Editing a nanobody against a helical surface of MspJ

A lone tyrosine, lying between a lysine and a glutamate, is the only aromatic residue in the site considered here. The site belongs to the massive surface protein MspJ of Metamycoplasma arthritidis, or possibly one domain of it, and is almost entirely helical. The binder is a nanobody of 121 residues. All structures and outcomes described here are computed, and none comes from an experiment.

Target sequence: MTLLRNYKMPLTRAKKHWKKVKKKEQKIIEANNALIKKVNELVAKITKDVNDANRLSTQSEDSLINSTKVALEEDIKQAEKLAKQAEDATLLAEVNKVNDAKNKGEEALKKINEIIVQKQAIELAKLELQKSLSELNKATKNANLADDESTLPTAIASLTSVIANSNTTLAKYEDLKENEVIKPHYDALKNYLAKEAKNALEQAKNRQEVKSKPKPKLIKI

Starting nanobody: QVQLVETGGGLVQPGGSLRLSCAASGFTFGFHGMGWARQVPGKGLEWVSYIGILNTAKYQDSVKGRFTISRDNAKSTVYLQMNSLKPEDTAVYYCATVEAIIDGRPIFDSWGQGTQVTVSS

Predicted structure:
């Protein structure tokens, strides 16, 4: 009967194999540490960008609003990328950190988009108030200049119509009347309407009424 | 074409809560004030609440402190959270766009079809 051959990996081969395993493990540790560092750096950047976004308002410059928006959009893209890398590496604490930061960035971005819409709406309201005052001023001046049968009826009708339109515009934007951008324009229209336009209409109507009255005839004895 | 669709109505006991939603389309939602009105049986149509383009909210006195209006411009949706509901809150609730504010009261322009809210034991 022949002896069954027993074999064992030579000691030199076992040491070499063990060194390969240890080298692989060290590479994984180094890659994980680098990924942890990237996550911490991105979380810090998102925190800064969110704080910048929280300082924005409808009075902020468009360029600052846009640059903050772009920064957050890029932050969110990078957060998605790092979250996947951390998940693949089974770095669950880092996945939680970066997803939490991403959620805060998304909330800040929603706030920025709200500010953009609000700023556009404020600008539109301002322009409409300015246009209304310009039209009211023109109609008021024409009514003040009208002094005869050829001009008074048209000027009165025109000013009456523009006064109605101005009141409509004031009612449309009444809930914005205390907004810092709107208030000067809202108040300018309101005050002009209550004073200059009202007086011009009253005086033009009085001139028309006086001219329409018959003159007394002189009577001889 | 402006469309406003209310949801979230139903039957609730006194003291309960409901949240109404209004999905809007066909116009630039963020440029318009939004509001709610209700048709109370036997009393006609009355305003309930409105919210401006800068999120300033106003309420009729009978609902102040109990109802909360809010808006989500990204979803083109306005909400009415109704808490501590009373039988007198029973009505058809309509979502509407705000055309103007006169003497602290909203004038509404475009209207939804309404959702029924019934507060009963």
């Amino acid at each position: 009967m022949t002896l069954l051959r027993n074999y064992k990996m030579p000691l030199t081969r076992a040491k070499k194999h063990w060194k390969k395993v240890k080298k692989k493990e060290q590479k994984i540790i180094e890659a994980n540490n680098a990924l942890i560092k990237k996550v911490n750096e991105l979380v810090a950047k998102i925190t800064k960008d969110v704080n910048d976004a929280n300082r924005l308002s409808t009075q902020s410059e468009d360029s600052l609003i846009n640059s903050t928006k772009v920064a957050l959009e890029e932050d969110i893209k990078q957060a998605e990328k790092l979250a996947k890398q951390a998940e693949d590496a089974t770095l669950l604490a880092e996945v939680n950190k970066v997803n939490d930061a991403k959620n805060k960035g998304e909330e800040a971005l929603k706030k920025i988009n709200e500010i953009i819409v609000q700023k556009q709406a404020i600008e539109l309201a301002k322009l409409e108030l300015q246009k209304s005052l310009s039209e009211l001023n023109k109609a008021t001046k024409n009514a003040n200049l009208a002094d005869d049968e050829s001009t008074l009826p048209t000027a009165i009708a025109s000013l009456t119509s523009v006064i109605a339109n101005s009141n409509t515009t004031l009612a449309k934007y009444e809930d914005l009347k205390e907004n810092e951008v709107i208030k000067p324009h809202y108040d300018a229209l309101k005050n002009y309407l209550a004073k200059e336009a009202k007086n011009a209409l009253e005086q033009a109507k009085n001139r028309q009424e006086v001219k329409s009255k018959p003159k007394p005839k002189l009577i001889k004895i | 074409q402006v469309q406003l669709v209310e949801t979230g109505g139903g039957l609730v006991q006194p003291g309960g809560s409901l949240r109404l939603s209004c999905a809007a389309s066909g116009f630039t939602f963020g440029f318009h004030g939004m509001g709610w009105a209700r048709q109370v049986p036997g009393k006609g149509l009355e305003w309930v609440s409105y919210i401006g383009i800068l999120n300033t909210a106003k309420y009729q006195d009978s609902v102040k402190g109990r109802f909360t209006i809010s808006r989500d411009n990204a979803k083109s949706t306005v909400y009415l959270q109704m808490n501590s509901l009373k039988p007198e809150d029973t009505a058809v609730y309509y979502c509407a766009t705000v055309e103007a504010i006169i003497d602290g009261r909203p004038i509404f322009d475009s209207w939804g079809q309404g959702t029924q809210v019934t507060v009963s034991s």

Numbering runs sequentially along each chain and follows no antibody scheme. At the outset, the binder's Phe31 in CDR1 and Ile53 and Leu54 in CDR2 rest on the target surface around Ala121 and Leu176. In CDR3, Ala100 and Ile101 meet target Ala171, while framework residues Asp72 and Asn73 pair with target Lys110 and Glu114. Each round is compared with the parent sequence, meaning the best design so far.

The first round, I101A, is predicted to be damaging. Ile101 in CDR3 forms a main-chain hydrogen bond with target Ala171 and lies against Glu174, whereas the alanine variant cannot be placed with confidence. Alanine retains the backbone groups, so the larger side chain probably helps hold them in position.

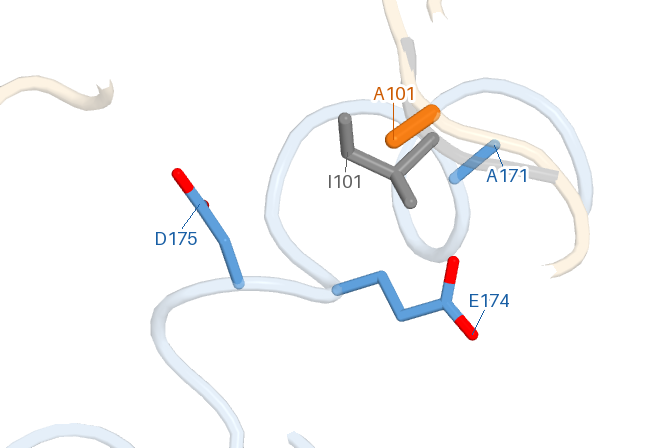
I101A near target Ala171, Glu174 and Asp175, with the old side chain gray, the new one orange and target residues blue. In every panel, a dashed line is a polar contact in that particular model; only those that persist from model to model count as bonds in the text.

G30N, in CDR1, is expected to give a much weaker binder. Gly30 only grazes target Val117 and Ala121, and with asparagine no reliable arrangement of the complex emerges. A polar amide may fit poorly so close to these nonpolar side chains.

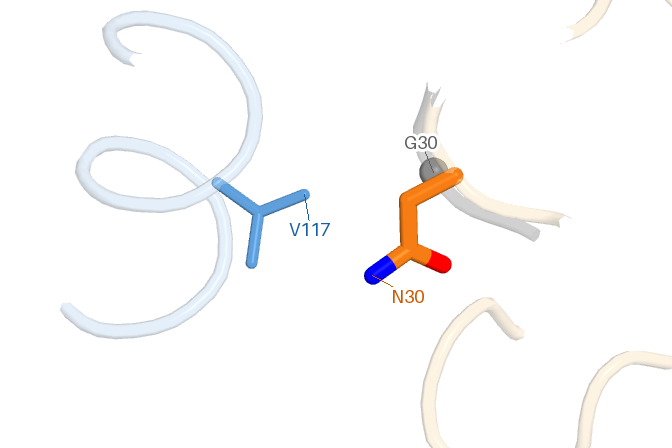
G30N beside target Val117.

A100G is superior by the score and enters the parent sequence. Ala100 rests on target Ala171, while glycine merely brushes Ala171 and Lys172. The binder's Ile102 now packs against Ala171, suggesting that removal of the methyl group lets CDR3 settle differently.

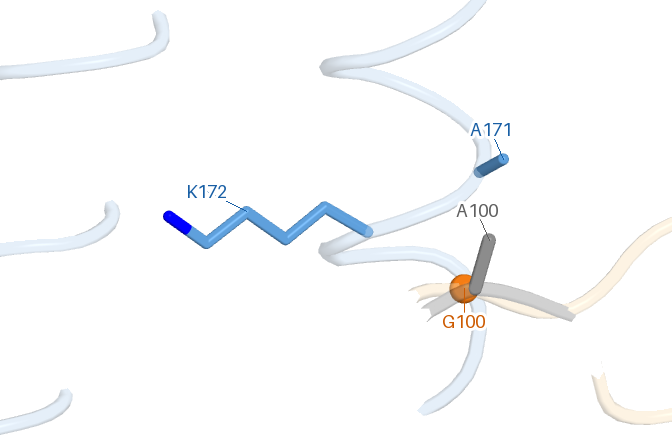
A100G with target Ala171 and Lys172.

G33A is predicted to be tolerated, with no clear gain, and is not retained. Gly33 in CDR1 has no consistent target contact. Alanine lightly touches target Asp175, and the backbone of binder Ile53 acquires a hydrogen bond to that aspartate.

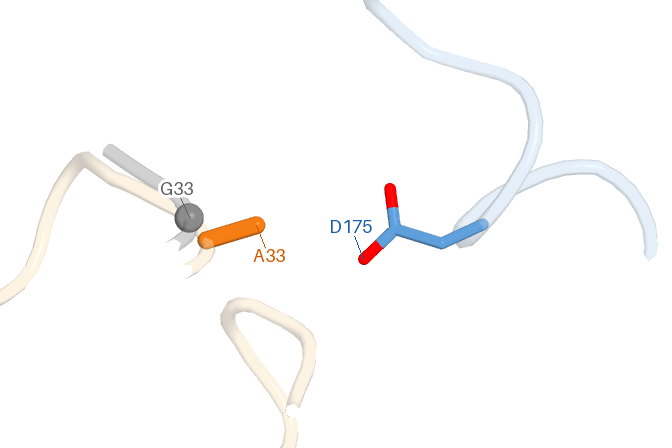
G33A next to target Asp175.

The next round, I53R + I102R, is predicted to be advantageous, and both edits are carried forward. Ile53 offers only nonpolar contact with target Ala121 and Leu176. Arg53 lies along Tyr173 and Leu176, hydrogen-bonds to the backbone of Lys172, and engages Asp175 through both a salt bridge and its own main chain. Arginine's long stem and charged tip suit this mixture of hydrophobic and acidic groups. Arg102, by contrast, trades the isoleucine's packing on Ala171 for glancing contact with Asn167, Thr168 and Ala171. The contacts point toward position 53, but neither edit is tested alone.

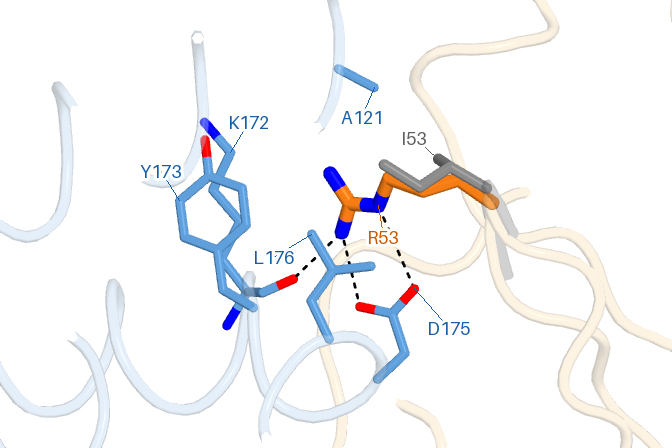
I53R among target Ala121, Lys172, Tyr173, Asp175 and Leu176.

L54F is far inferior by the score. Leu54 in CDR2 sits against target Gln118, Ile122 and Leu176, and phenylalanine reaches the same residues. The contacts do not explain the loss, although a flat, rigid ring may fit less well than leucine.

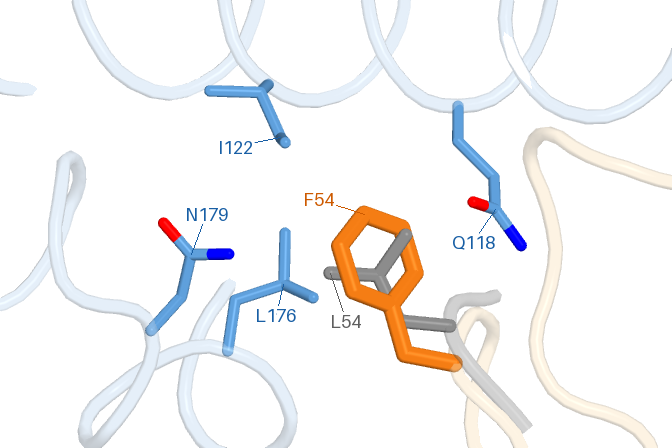
L54F with target Gln118, Ile122, Leu176 and Asn179.

L54T is likewise expected to be a much weaker binder. Threonine also keeps leucine's partners, but it is shorter and partly polar. Since both a larger and a smaller residue fare badly, the position seems to select for shape as well as hydrophobicity.

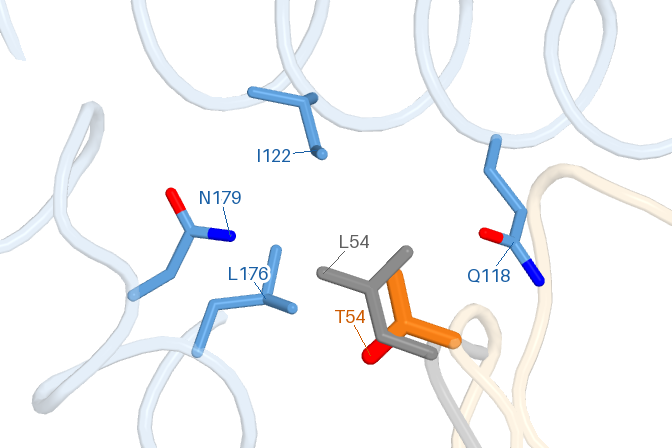
L54T with target Gln118, Ile122, Leu176 and Asn179.

G33A, tried on the parent sequence that now carries both arginines, is predicted to be advantageous and is kept. Alanine again adds only a light touch on target Asp175. Elsewhere, binder Arg102 comes to rest on Ala171, and Phe31 loses contact with Val117. The methyl group may steady the loops around the contact between Arg53 and Asp175, which would explain why the same edit is neutral on the earlier background.

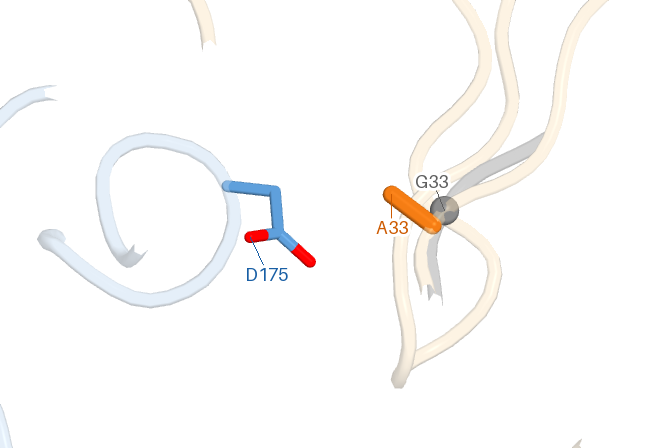
G33A and target Asp175.

T56S, in CDR2, is level with the parent sequence by the score and is set aside. Threonine and serine both just skim target Asp175, so the threonine methyl group appears to contribute little.

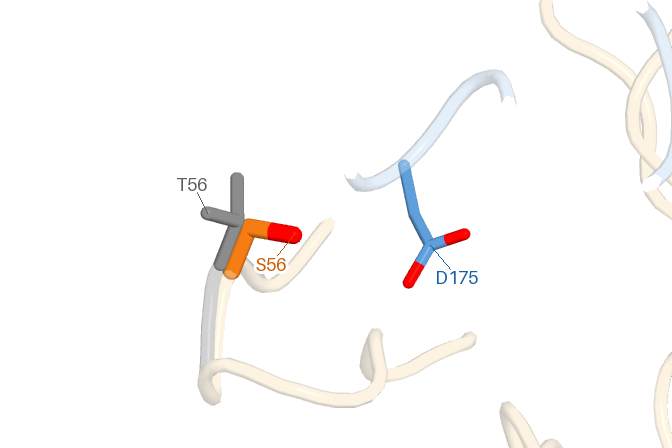
T56S near target Asp175.

N55Y + I101L is predicted to be severely damaging. In CDR2, Tyr55 forms a hydrogen bond to target Glu114, where Asn55 makes only faint contact with Glu114 and Gln118. Leu101 preserves the isoleucine's main-chain bond to Ala171 and its packing on Glu174 and Asp175. However, the backbone bond from binder Arg53 to Asp175 disappears, as does the packing of Arg102 on Ala171.

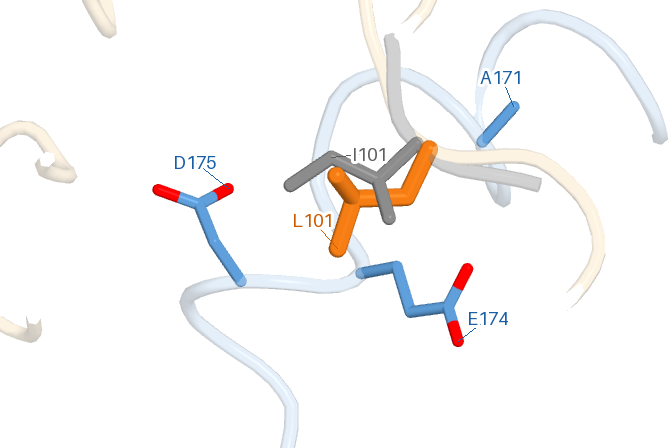
I101L with target Ala171, Glu174 and Asp175.

I101L alone is inferior by the score, though less so than the pair. Leucine keeps the local contacts, yet the same Arg53 and Arg102 interactions are lost, and binder Leu54 parts from target Asn179. Isoleucine's branching near the backbone may shape CDR3 in a way that neither leucine nor alanine reproduces. The comparison also suggests that Tyr55 adds a cost despite its hydrogen bond.

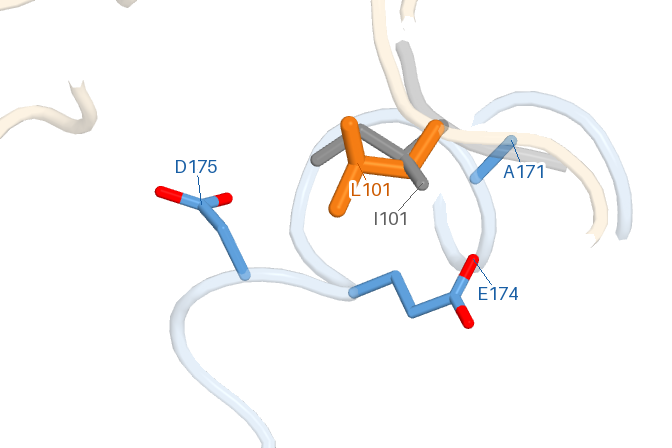
The single edit I101L with target Ala171, Glu174 and Asp175.

F31M + R53M is expected to yield a much weaker binder. Met31 covers target Gln120, Ala121 and Leu124, as phenylalanine does. Met53 lies against Ala121, Tyr173 and Leu176 but makes neither arginine's salt bridge nor its hydrogen bonds. Binder Ile101 also loses Asp175, and Arg102 loses Ala171. The missing polar interactions are a plausible cause, although the two edits are not separated.

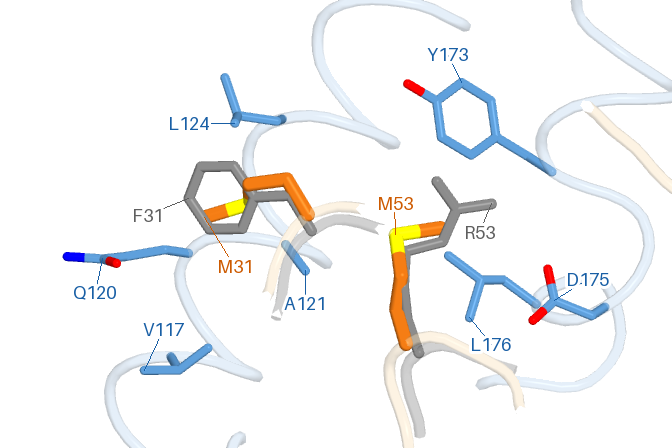
F31M + R53M with target Val117, Gln120, Ala121, Leu124, Tyr173, Asp175 and Leu176.

G30A is predicted to be tolerated, and the parent sequence stands. Alanine turns glycine's slight contact with target Val117 into packing, without evident benefit. Given the earlier asparagine result, there appears to be room for a methyl group but not for a larger, polar side chain.

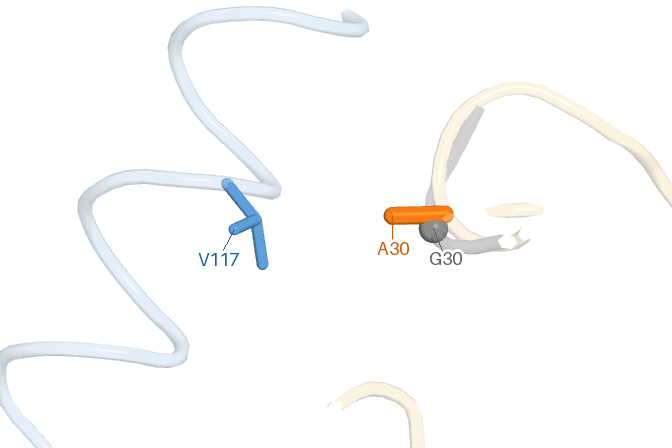
G30A beside target Val117.

L54S is predicted to be strongly damaging. Serine hydrogen-bonds to the backbone of target Asp175 but gives up leucine's packing on Gln118, Ile122, Leu176 and Asn179. Binder Phe31 regains Val117, while Arg102 leaves Ala171. The new polar bond is apparently a poor exchange for a well-fitted hydrophobic side chain.

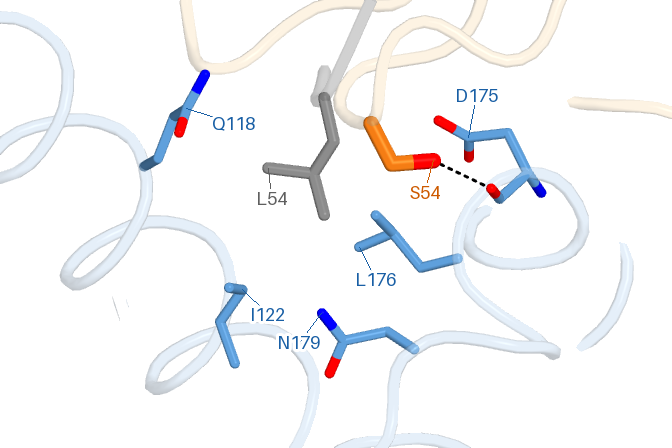
L54S among target Gln118, Ile122, Asp175, Leu176 and Asn179.

F31V scores about the same as the parent sequence and is not adopted. Valine still reaches target Gln120, Ala121 and Leu124, while binder Arg53 gains contact with Ala121 and Asn73 with Val117. This patch does not seem to require an aromatic ring, perhaps because neighbouring residues compensate.

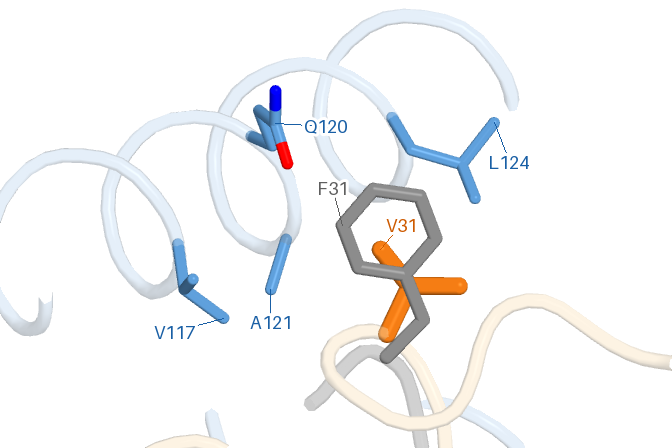
F31V with target Val117, Gln120, Ala121 and Leu124.

R53Y is far inferior by the score. Arginine's interactions with the target from Lys172 to Leu176 give way to a complex that cannot be modelled with confidence. Tyrosine has bulk and a hydrogen-bond donor, but it lacks a flexible stem and a positive charge to pair with Asp175.

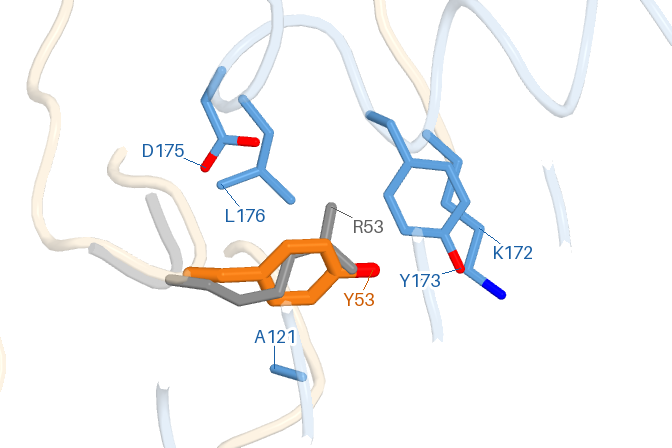
R53Y with target Ala121, Lys172, Tyr173, Asp175 and Leu176.

R53N is also expected to be a much weaker binder, again without a dependable placement on the target. Asparagine is short and neutral, and probably cannot span the Lys172 backbone and Asp175 as arginine does. Polarity alone appears insufficient.

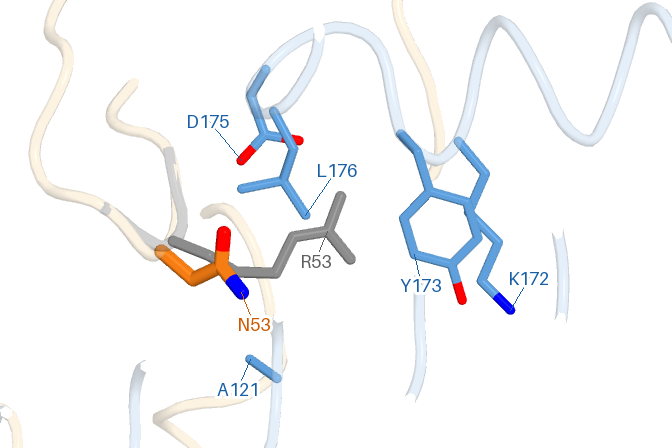
R53N, laid onto the earlier design's pose, with target Ala121, Lys172, Tyr173, Asp175 and Leu176.

The best design overall carries G33A + I53R + A100G + I102R. It is far superior to the starting nanobody by the score, and its interface is predicted with confidence.

Final nanobody: QVQLVETGGGLVQPGGSLRLSCAASGFTFGFHAMGWARQVPGKGLEWVSYIGRLNTAKYQDSVKGRFTISRDNAKSTVYLQMNSLKPEDTAVYYCATVEGIRDGRPIFDSWGQGTQVTVSS

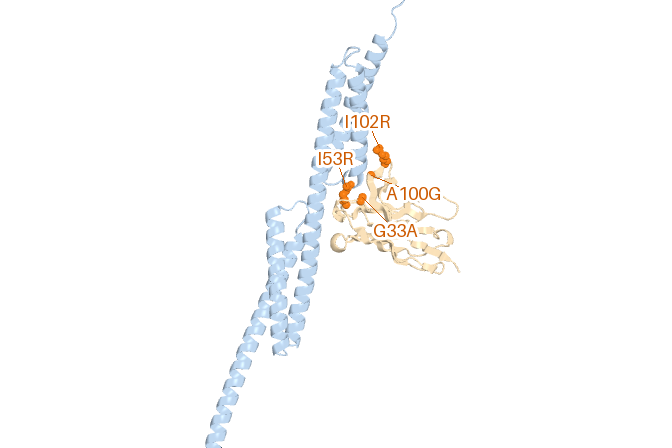
The whole final complex, with the target pale blue, the binder pale orange and side chains that differ from the start as orange spheres.

The predictions favor a binder that grips the target from Ala171 to Leu176 while covering the helix around Ala121. Arginine is preferred at binder position 53, where it pairs with Asp175, bonds to the Lys172 backbone and lies along Tyr173 and Leu176. Leucine is preferred at 54, against Gln118, Ile122, Leu176 and Asn179, and isoleucine at 101, where it supports a main-chain bond to Ala171. Around this core, the models favor glycine at 100 and, in the arginine-bearing design, alanine at 33. Binder Arg102 rests on Ala171, though its separate value is unknown, and Asn73 retains its hydrogen bond to Glu114. There is some latitude at 30 for glycine or alanine, at 31 for phenylalanine or valine, and at 56 for threonine or serine.

The same predictions argue against neutral replacements for Arg53, aromatic or small polar residues at 54, alanine or leucine at 101, asparagine at 30 and, less certainly, tyrosine at 55. On this surface, an added hydrogen bond is not expected to repay the loss of a well-fitted side chain.